Interviewer: What surface of the bleomycin resistance protein does this nanobody cover?

Designer: It covers a patch of strands and loops on this bacterial protein, where charged and polar side chains mingle with a few hydrophobic ones. Every structure and binding outcome here is computed from a model rather than measured.

Interviewer: The target sequence is: MSPHAPQFCSAATLFVVQDVPKAVAHYRDVLGFKVGFTYGDPVFYGGVERGDVTIHFQAENKTPRESGQGAVNVFVTEVDALHDELKSRGATIVHPPGDRPYGMRDFDIDDLDGNRLTFGMGIGGSD

The starting nanobody, numbered sequentially rather than by an antibody scheme, is: EVQVVESGGGLVQPGGSLRLSCAASGFSSDGGVSYMAWYRQAPGNQHERVAIITLNGYTNYRDSVKGRFTISRDNAKNTGYLQMNSLKSEDTAVYYCATRISLVTPPNSWTDYWGQGTQVTVSS

Co-folded model of the target and the binder:
Amino acid sequence: MSPHAPQFCSAATLFVVQDVPKAVAHYRDVLGFKVGFTYGDPVFYGGVERGDVTIHFQAENKTPRESGQGAVNVFVTEVDALHDELKSRGATIVHPPGDRPYGMRDFDIDDLDGNRLTFGMGIGGSD
Amino acid sequence: EVQVVESGGGLVQPGGSLRLSCAASGFSSDGGVSYMAWYRQAPGNQHERVAIITLNGYTNYRDSVKGRFTISRDNAKNTGYLQMNSLKSEDTAVYYCATRISLVTPPNSWTDYWGQGTQVTVSS
Repeated sequence: MSPHAPQFCSAATLFVVQDVPKAVAHYRDVLGFKVGFTYGDPVFYGGVERGDVTIHFQAENKTPRESGQGAVNVFVTEVDALHDELKSRGATIVHPPGDRPYGMRDFDIDDLDGNRLTFGMGIGGSD
Repeated sequence: EVQVVESGGGLVQPGGSLRLSCAASGFSSDGGVSYMAWYRQAPGNQHERVAIITLNGYTNYRDSVKGRFTISRDNAKNTGYLQMNSLKSEDTAVYYCATRISLVTPPNSWTDYWGQGTQVTVSS
């Protein structure tokens, strides 16, 4: 028996940002994430989480990658309530909630640096 | 058809100023410019991003142009601008505007459109 086969456990999205402390604060205050960690002096890396979703940030001056080029699909419950929460907190809504031909109801936002988050749920069930 | 057109380049003496424009057009009524960036390329060098402005209005500049260049946008006209002051010979390059046009479907879809470039030459 080989009960110790490697398994994937989770993943974290990595976004490049201009200023990691500002990105962390934006995700905490505007997007309702909890701060997970920061690293470096001065800080050049950090992470936030909400539910099972983890996003990490890397400072633009520590990578050849440009800030604001990232994207993530986040699968959520109660997508309209989430939209209203994030809009009331001041999030930049790019496309408001709508039912899409691929069977999802979703909306998307840009963070401070222009990284895109799409929040969605299946339109669901009997169809 | 989506078009991105740069203008405003030219020949200028060191210490002078130029204002570049980037006009985006031809996208659908639900489309719009989500962010704009200016890149430049001198002969023998790689492309480099000199400035970006996001949909939130957040800006960033390459260190070598910080304090001399200012990026701005007029969302009603889908036009971005790069004001270049205190120009130096090392600013000589072709300047390209990159414009992100967002799409609703599929999620996280966008297309970056590039103009043909406008020449900036700084010579004494």

In the binder's CDR3, Asn108 rests against target Ala71 and hydrogen-bonds to Asn73, Thr118 and the Val72 backbone. Does N108D leave binding intact?

Designer: No, it is predicted to impair binding relative to the starting design, our baseline. The mutant has no reliable docking arrangement to inspect. Aspartate adds a charge and cannot donate hydrogen bonds as the amide does, which may explain the loss.

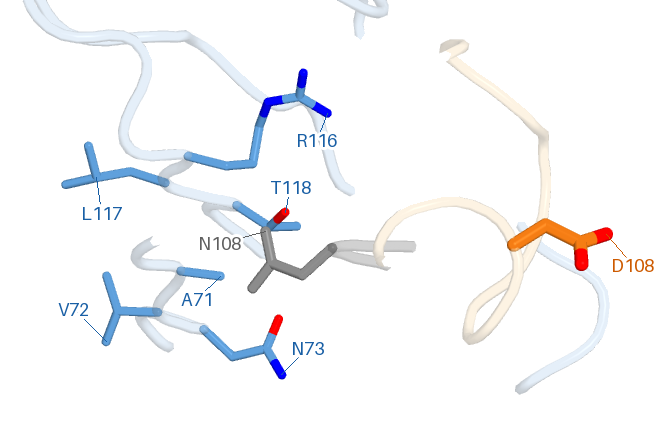
N108D laid onto the baseline pose near target Ala71, Asn73 and Thr118, with the old side chain gray, the new one orange and target residues blue. Each close-up shows one of several predicted models, with close polar atoms joined by dashes; a bond that most other predictions lack is treated as absent in the text.

Interviewer: Binder Thr105, in the same loop, lies against target Pro101 and Tyr102. Would T105E make the binder better?

Designer: Probably not; it looks worse in the model, and its placement is uncertain. A long, charged glutamate may be a poor partner for those two rings.

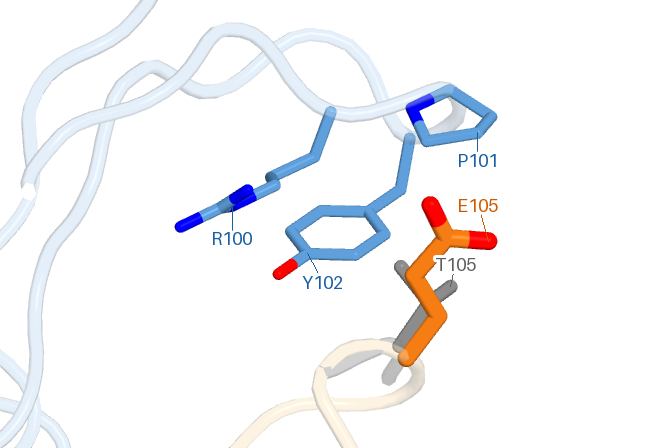
T105E beside target Arg100, Pro101 and Tyr102.

Interviewer: I need a binder at least as good as the baseline. Does N108L, replacing the asparagine that bonds to target Val72, Asn73 and Thr118, clear that bar?

Designer: No, the prediction falls short and gives no dependable pose. Leucine is roughly the right size, but its side chain cannot hydrogen-bond. Together with aspartate, it suggests that this site prefers a neutral, polar amide.

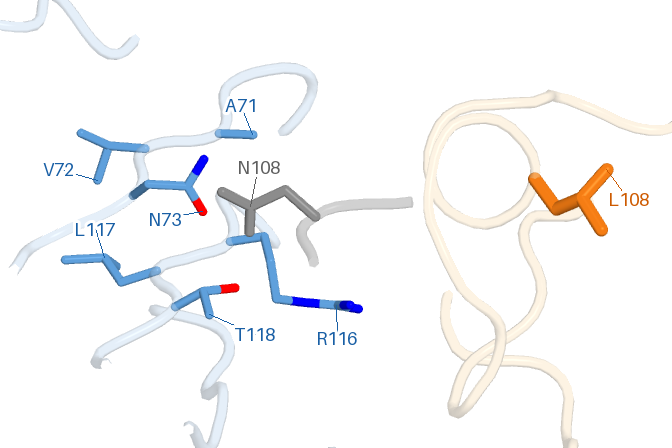
N108L laid onto the baseline pose near target Val72, Asn73 and Thr118.

Interviewer: Binder Thr59, in CDR2, only grazes target Gln18. Before I put T59A on the order sheet, does it hurt binding?

Designer: No, it is predicted to be essentially neutral. Ala59 bonds to target Gln18 through its backbone, while binder Asn56 and Trp110 lose packing against target Thr92 and Gln69, respectively. The threonine side chain seems dispensable, but the baseline stays as it is.

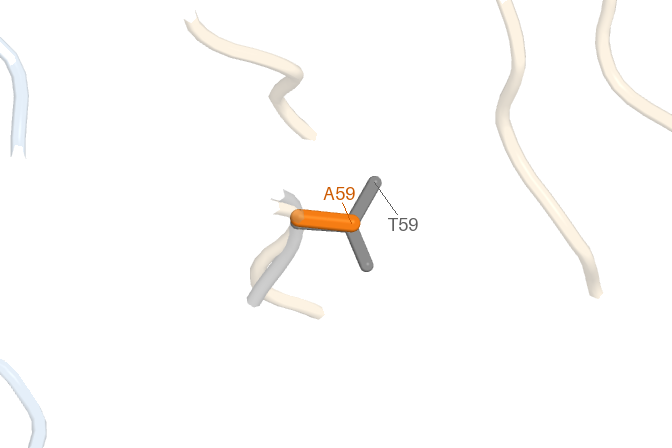
T59A, with no target residue close enough to be drawn.

Interviewer: Binder Pro107, in CDR3, sits against target Tyr102 and Thr118. Should P107M be considered a gain-of-binding mutant?

Designer: No, it is expected to lose binding. The model cannot place it with confidence. Proline's compact ring may provide a fit or a bend that flexible methionine cannot reproduce.

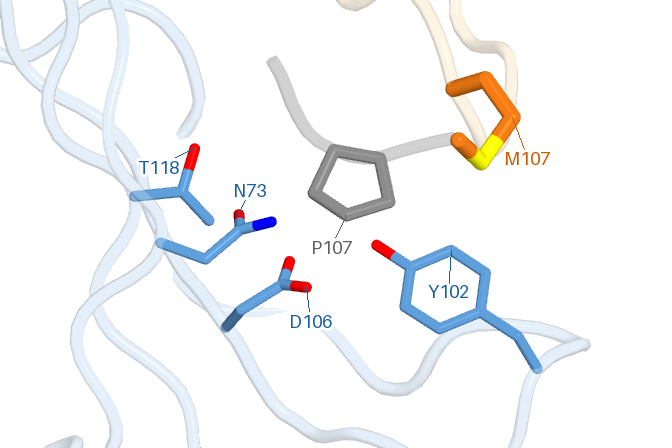
P107M laid onto the baseline pose near target Tyr102 and Thr118.

Interviewer: In CDR2, binder Asn60 touches target Gln18 and hydrogen-bonds to Glu60. Does N60M leave binding intact?

Designer: No, computed binding weakens, and no trustworthy pose emerges. Methionine cannot donate a hydrogen bond to that glutamate, which is a plausible cause.

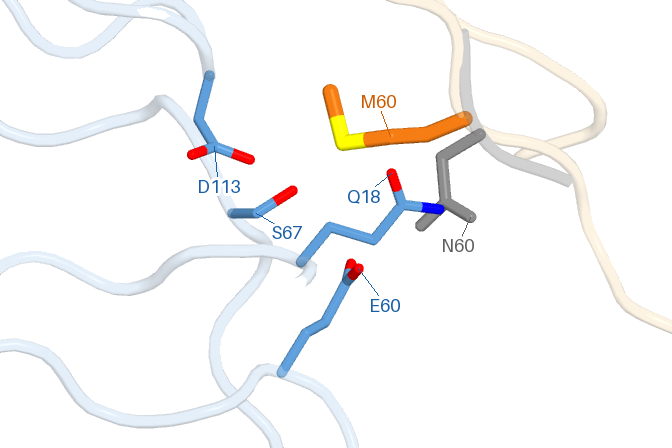
N60M among target Gln18, Glu60, Ser67 and Asp113.

Interviewer: Binder Pro106, in CDR3, just brushes target Tyr102. Would P106G make the binder better?

Designer: Probably, yes. Predicted binding improves, and P106G joins the baseline. Gly106 still only brushes Tyr102, and some packing disappears: binder Thr105 with target Tyr102, binder Pro107 with target Thr118, and binder Asn108 with target Ala71. The contacts do not explain the gain, though glycine may let the loop relax.

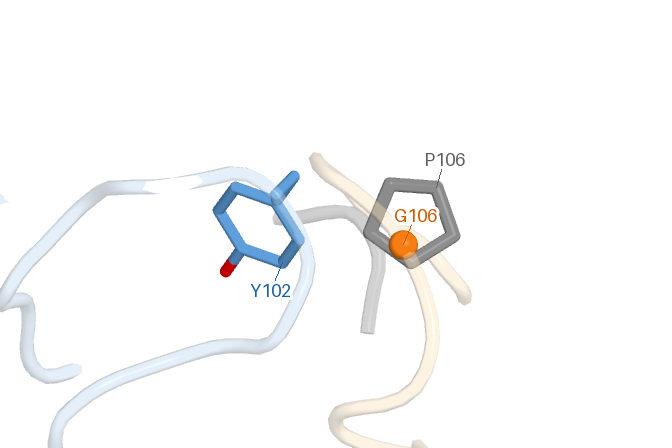
P106G beside target Tyr102.

Interviewer: Binder Gly32, in CDR1, has no steady contact with the target. Is G32V at least as good as this new baseline?

Designer: Yes, and it surpasses it in the prediction, so G32V is carried forward too. Val32 settles against target Val94 and His95, and binder Ser102 gains a hydrogen bond to that histidine. The small branched side chain probably covers surface that glycine cannot reach.

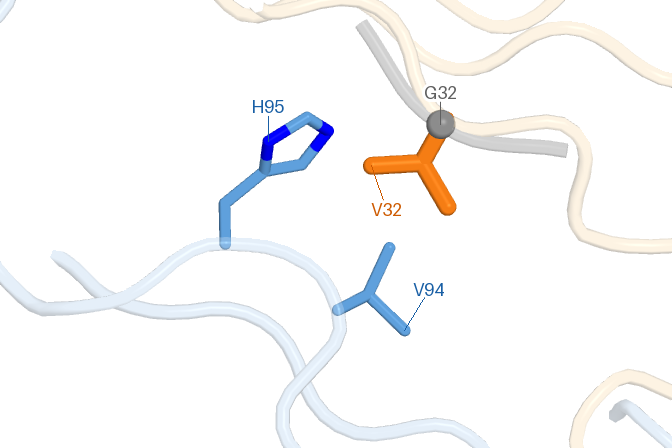
G32V beside target Val94 and His95.

Interviewer: Binder Tyr35, also in CDR1, hydrogen-bonds to target Gln69. Before I order Y35S, does it hurt binding?

Designer: No, it actually helps predicted binding by a large margin, and Y35S enters the baseline. Ser35 makes no lasting target contact. Elsewhere, binder Asn60 gains a hydrogen bond to target Ser67, and the backbone of binder Ser109 gains one to target Arg116, although binder Arg49 loses its salt bridge to target Glu60. Removing the bulky ring may let the neighboring loops seat better.

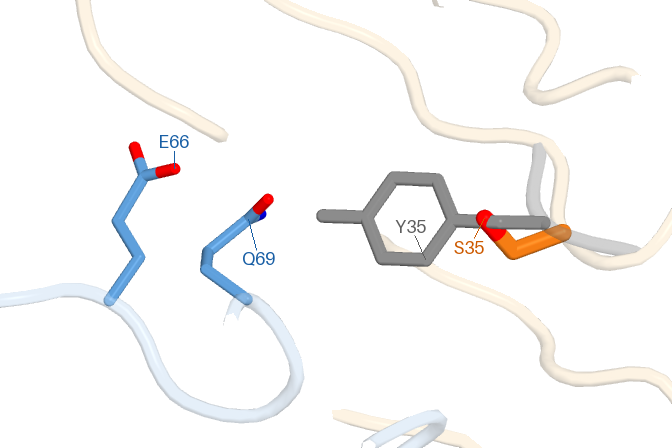
Y35S near target Glu66 and Gln69.

Interviewer: Binder Ser102, in CDR3, now lies against target His95, bonds to it through both backbone and side chain, and also bonds to target Arg116. Does S102I count as a gain-of-binding mutant?

Designer: No, the model shows a large loss. Ile102 presses against target Val94, His95 and Arg116, but the serine's hydrogen bonds vanish, as do those from binder Asn60 to target Ser67 and binder Ser109 to target Arg116. Despite some gains elsewhere, hydrophobic bulk apparently cannot replace a small polar residue here.

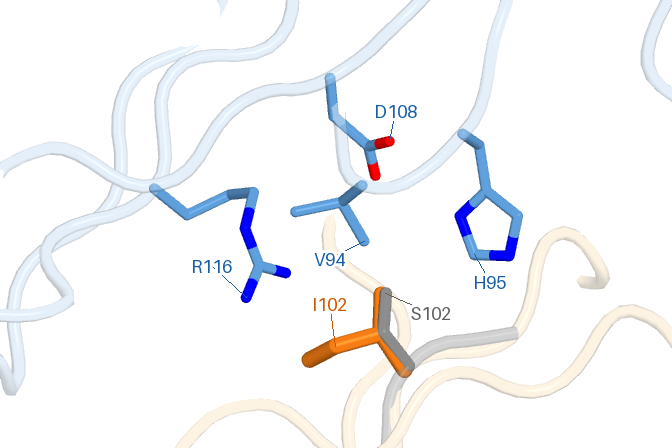
S102I among target Val94, His95, Asp108 and Arg116.

Interviewer: Binder Ser34, in CDR1, makes only glancing contact with target Asp110 and Arg116. Does S34L leave binding intact?

Designer: No, predicted binding is severely impaired. Leu34 reaches target Val94, and binder Asn108 gains hydrogen bonds, but framework residues Tyr39 and Arg49 of the binder lose contacts with target Glu66. The larger side chain may lever the framework away from that loop.

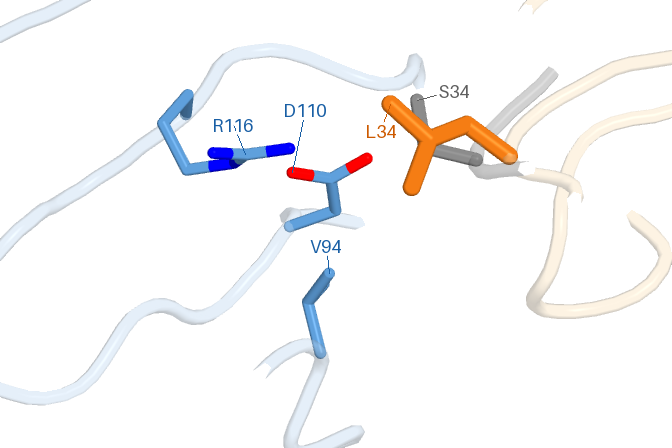
S34L near target Val94, Asp110 and Arg116.

Interviewer: Binder Asn56, in CDR2, nestles against target Thr92 and Leu112, hydrogen-bonding to Thr92 and the Asp111 backbone. Would N56Q be an improvement?

Designer: Probably not; modelled binding looks unchanged, so the baseline keeps asparagine. Gln56 retains the packing and the Asp111 bond, and trades the Thr92 bond for one to the target's Asp110 backbone. Binder Leu55 loses touch with target Val94. The longer amide seems to do much the same job.

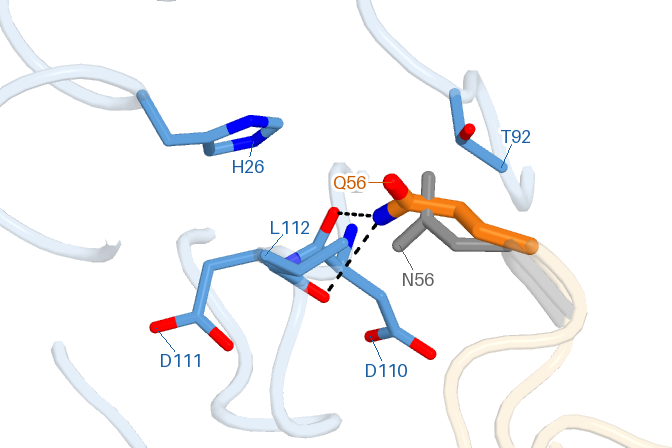
N56Q beside target Thr92, Asp110, Asp111 and Leu112.

Interviewer: Binder Asn60 now bonds to target Glu60 and Ser67 while touching Gln18. If I need to match the baseline, does N60I clear the bar?

Designer: No, it is predicted to fall short. Ile60 contacts target Gln18 and Asp113 but makes neither bond, and binder Thr54 and Asn56 lose hydrogen bonds to the target backbone. As with methionine, a nonpolar side chain seems ill suited to these polar partners.

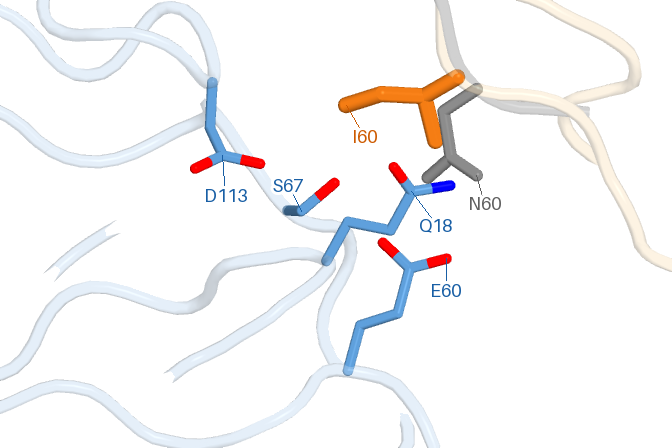
N60I among target Gln18, Glu60, Ser67 and Asp113.

Interviewer: N56L replaces the binder amide that bonds to target Thr92 and Asp111. Before it goes on the order sheet, does it hurt?

Designer: Yes, computed binding suffers. Leu56 still fits against target Thr92 and Leu112, but the hydrogen bonds are gone, along with some contacts elsewhere. Since glutamine is tolerated, hydrogen bonding probably matters more here than exact length.

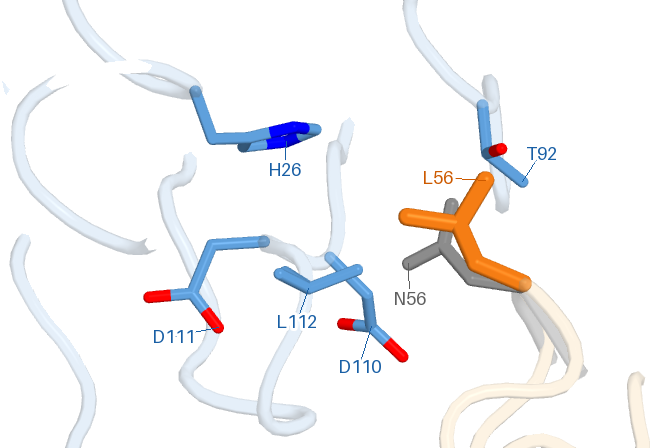
N56L beside target Thr92, Asp111 and Leu112.

Interviewer: The binder's Arg100, in CDR3, hydrogen-bonds to target Gln69 and the Gly68 backbone. Should R100S be considered a gain-of-binding substitution?

Designer: No, it loses a great deal of predicted binding. Ser100 has no stable target contact, and binder Arg49 loses its bonds to target Ser67 while regaining the salt bridge to Glu60. Serine is presumably too short to hold this target loop.

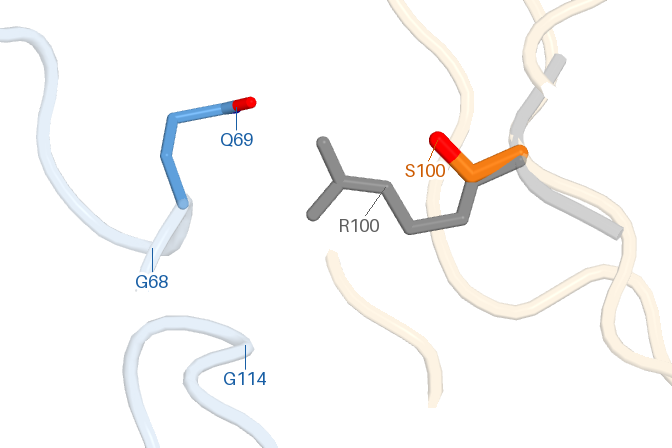
R100S near target Gly68, Gln69 and Gly114.

Interviewer: Binder Tyr58, in CDR2, spreads across target Gln18, Lys22, Leu112 and Asp113. Does binding survive Y58I intact?

Designer: No, it weakens in the model. The binder shifts position, and Ile58 only skims target His26, Gly90, Thr92 and Leu112. Binder His47 picks up target Glu66, but binder Tyr39 loses its bond to that residue, and binder Val32 leaves target Val94 and His95. The broad aromatic ring may help set the orientation of the whole nanobody.

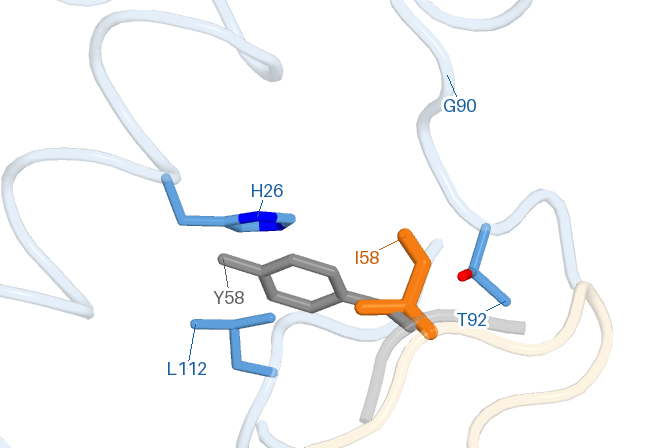
Y58I, with the old binder laid onto the new pose, near target His26, Gly90, Thr92 and Leu112.

Interviewer: Would S34W, at the binder serine that lightly touches target Asp110 and Arg116, make the binder better?

Designer: Probably not; the prediction looks far worse. Trp34 hydrogen-bonds to target Asp110 and rests on Gly114, yet binder Tyr39 and Arg49 lose the same contacts with target Glu66 as they do with leucine. Both mutants suggest that bulk here buys local contact at the framework's expense.

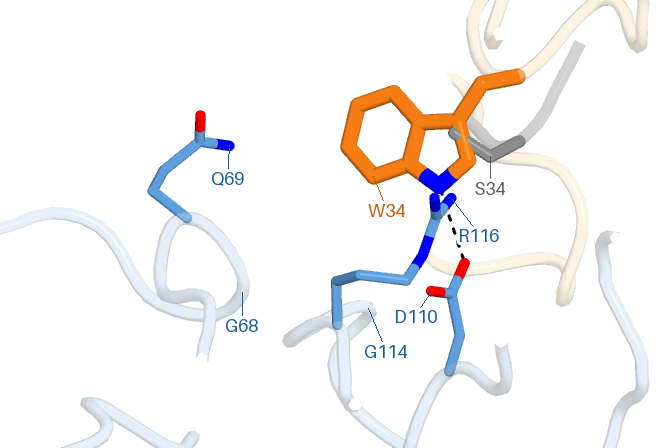
S34W near target Asp110, Gly114 and Arg116.

Interviewer: Which design ranks highest overall?

Designer: The one carrying G32V, Y35S and P106G. It is predicted to bind far better than the start, and its interface is modelled with confidence. Its sequence is: EVQVVESGGGLVQPGGSLRLSCAASGFSSDGVVSSMAWYRQAPGNQHERVAIITLNGYTNYRDSVKGRFTISRDNAKNTGYLQMNSLKSEDTAVYYCATRISLVTGPNSWTDYWGQGTQVTVSS

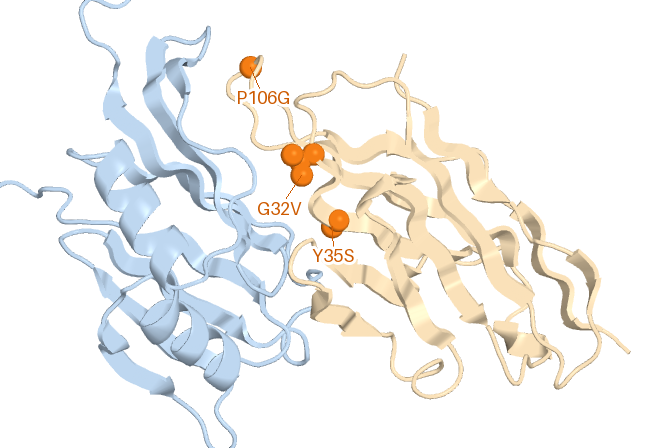
The whole final complex, with the target pale blue, the binder pale orange and the G32V, Y35S and P106G substitutions as orange spheres.

Interviewer: What does this target want from a binder?

Designer: The predictions favor a network of hydrogen bonds with a few well-placed packing residues. On the binder, that means a long arginine at 100 reaching target Gly68 and Gln69, a small polar serine at 102 for target His95 and Arg116, and amides at 56 and 60, with either asparagine or glutamine serving at 56. Binder Tyr58 supplies a broad aromatic face, and Val32 covers target Val94 and His95. The hold of framework Tyr39 and Arg49 on target Glu66 also appears to matter, though that evidence is indirect.

They also favor small residues at binder positions 34 and 35, and glycine at 106. Binder Thr105, Pro107 and Asn108 outrank their replacements in the starting design, while position 59 tolerates alanine. The things to avoid are bulk at 34 or 35, acidic residues at 105 or 108, and hydrophobic replacements at 56, 60, 102 or 108, where packing alone seems unable to make up for lost hydrogen bonds.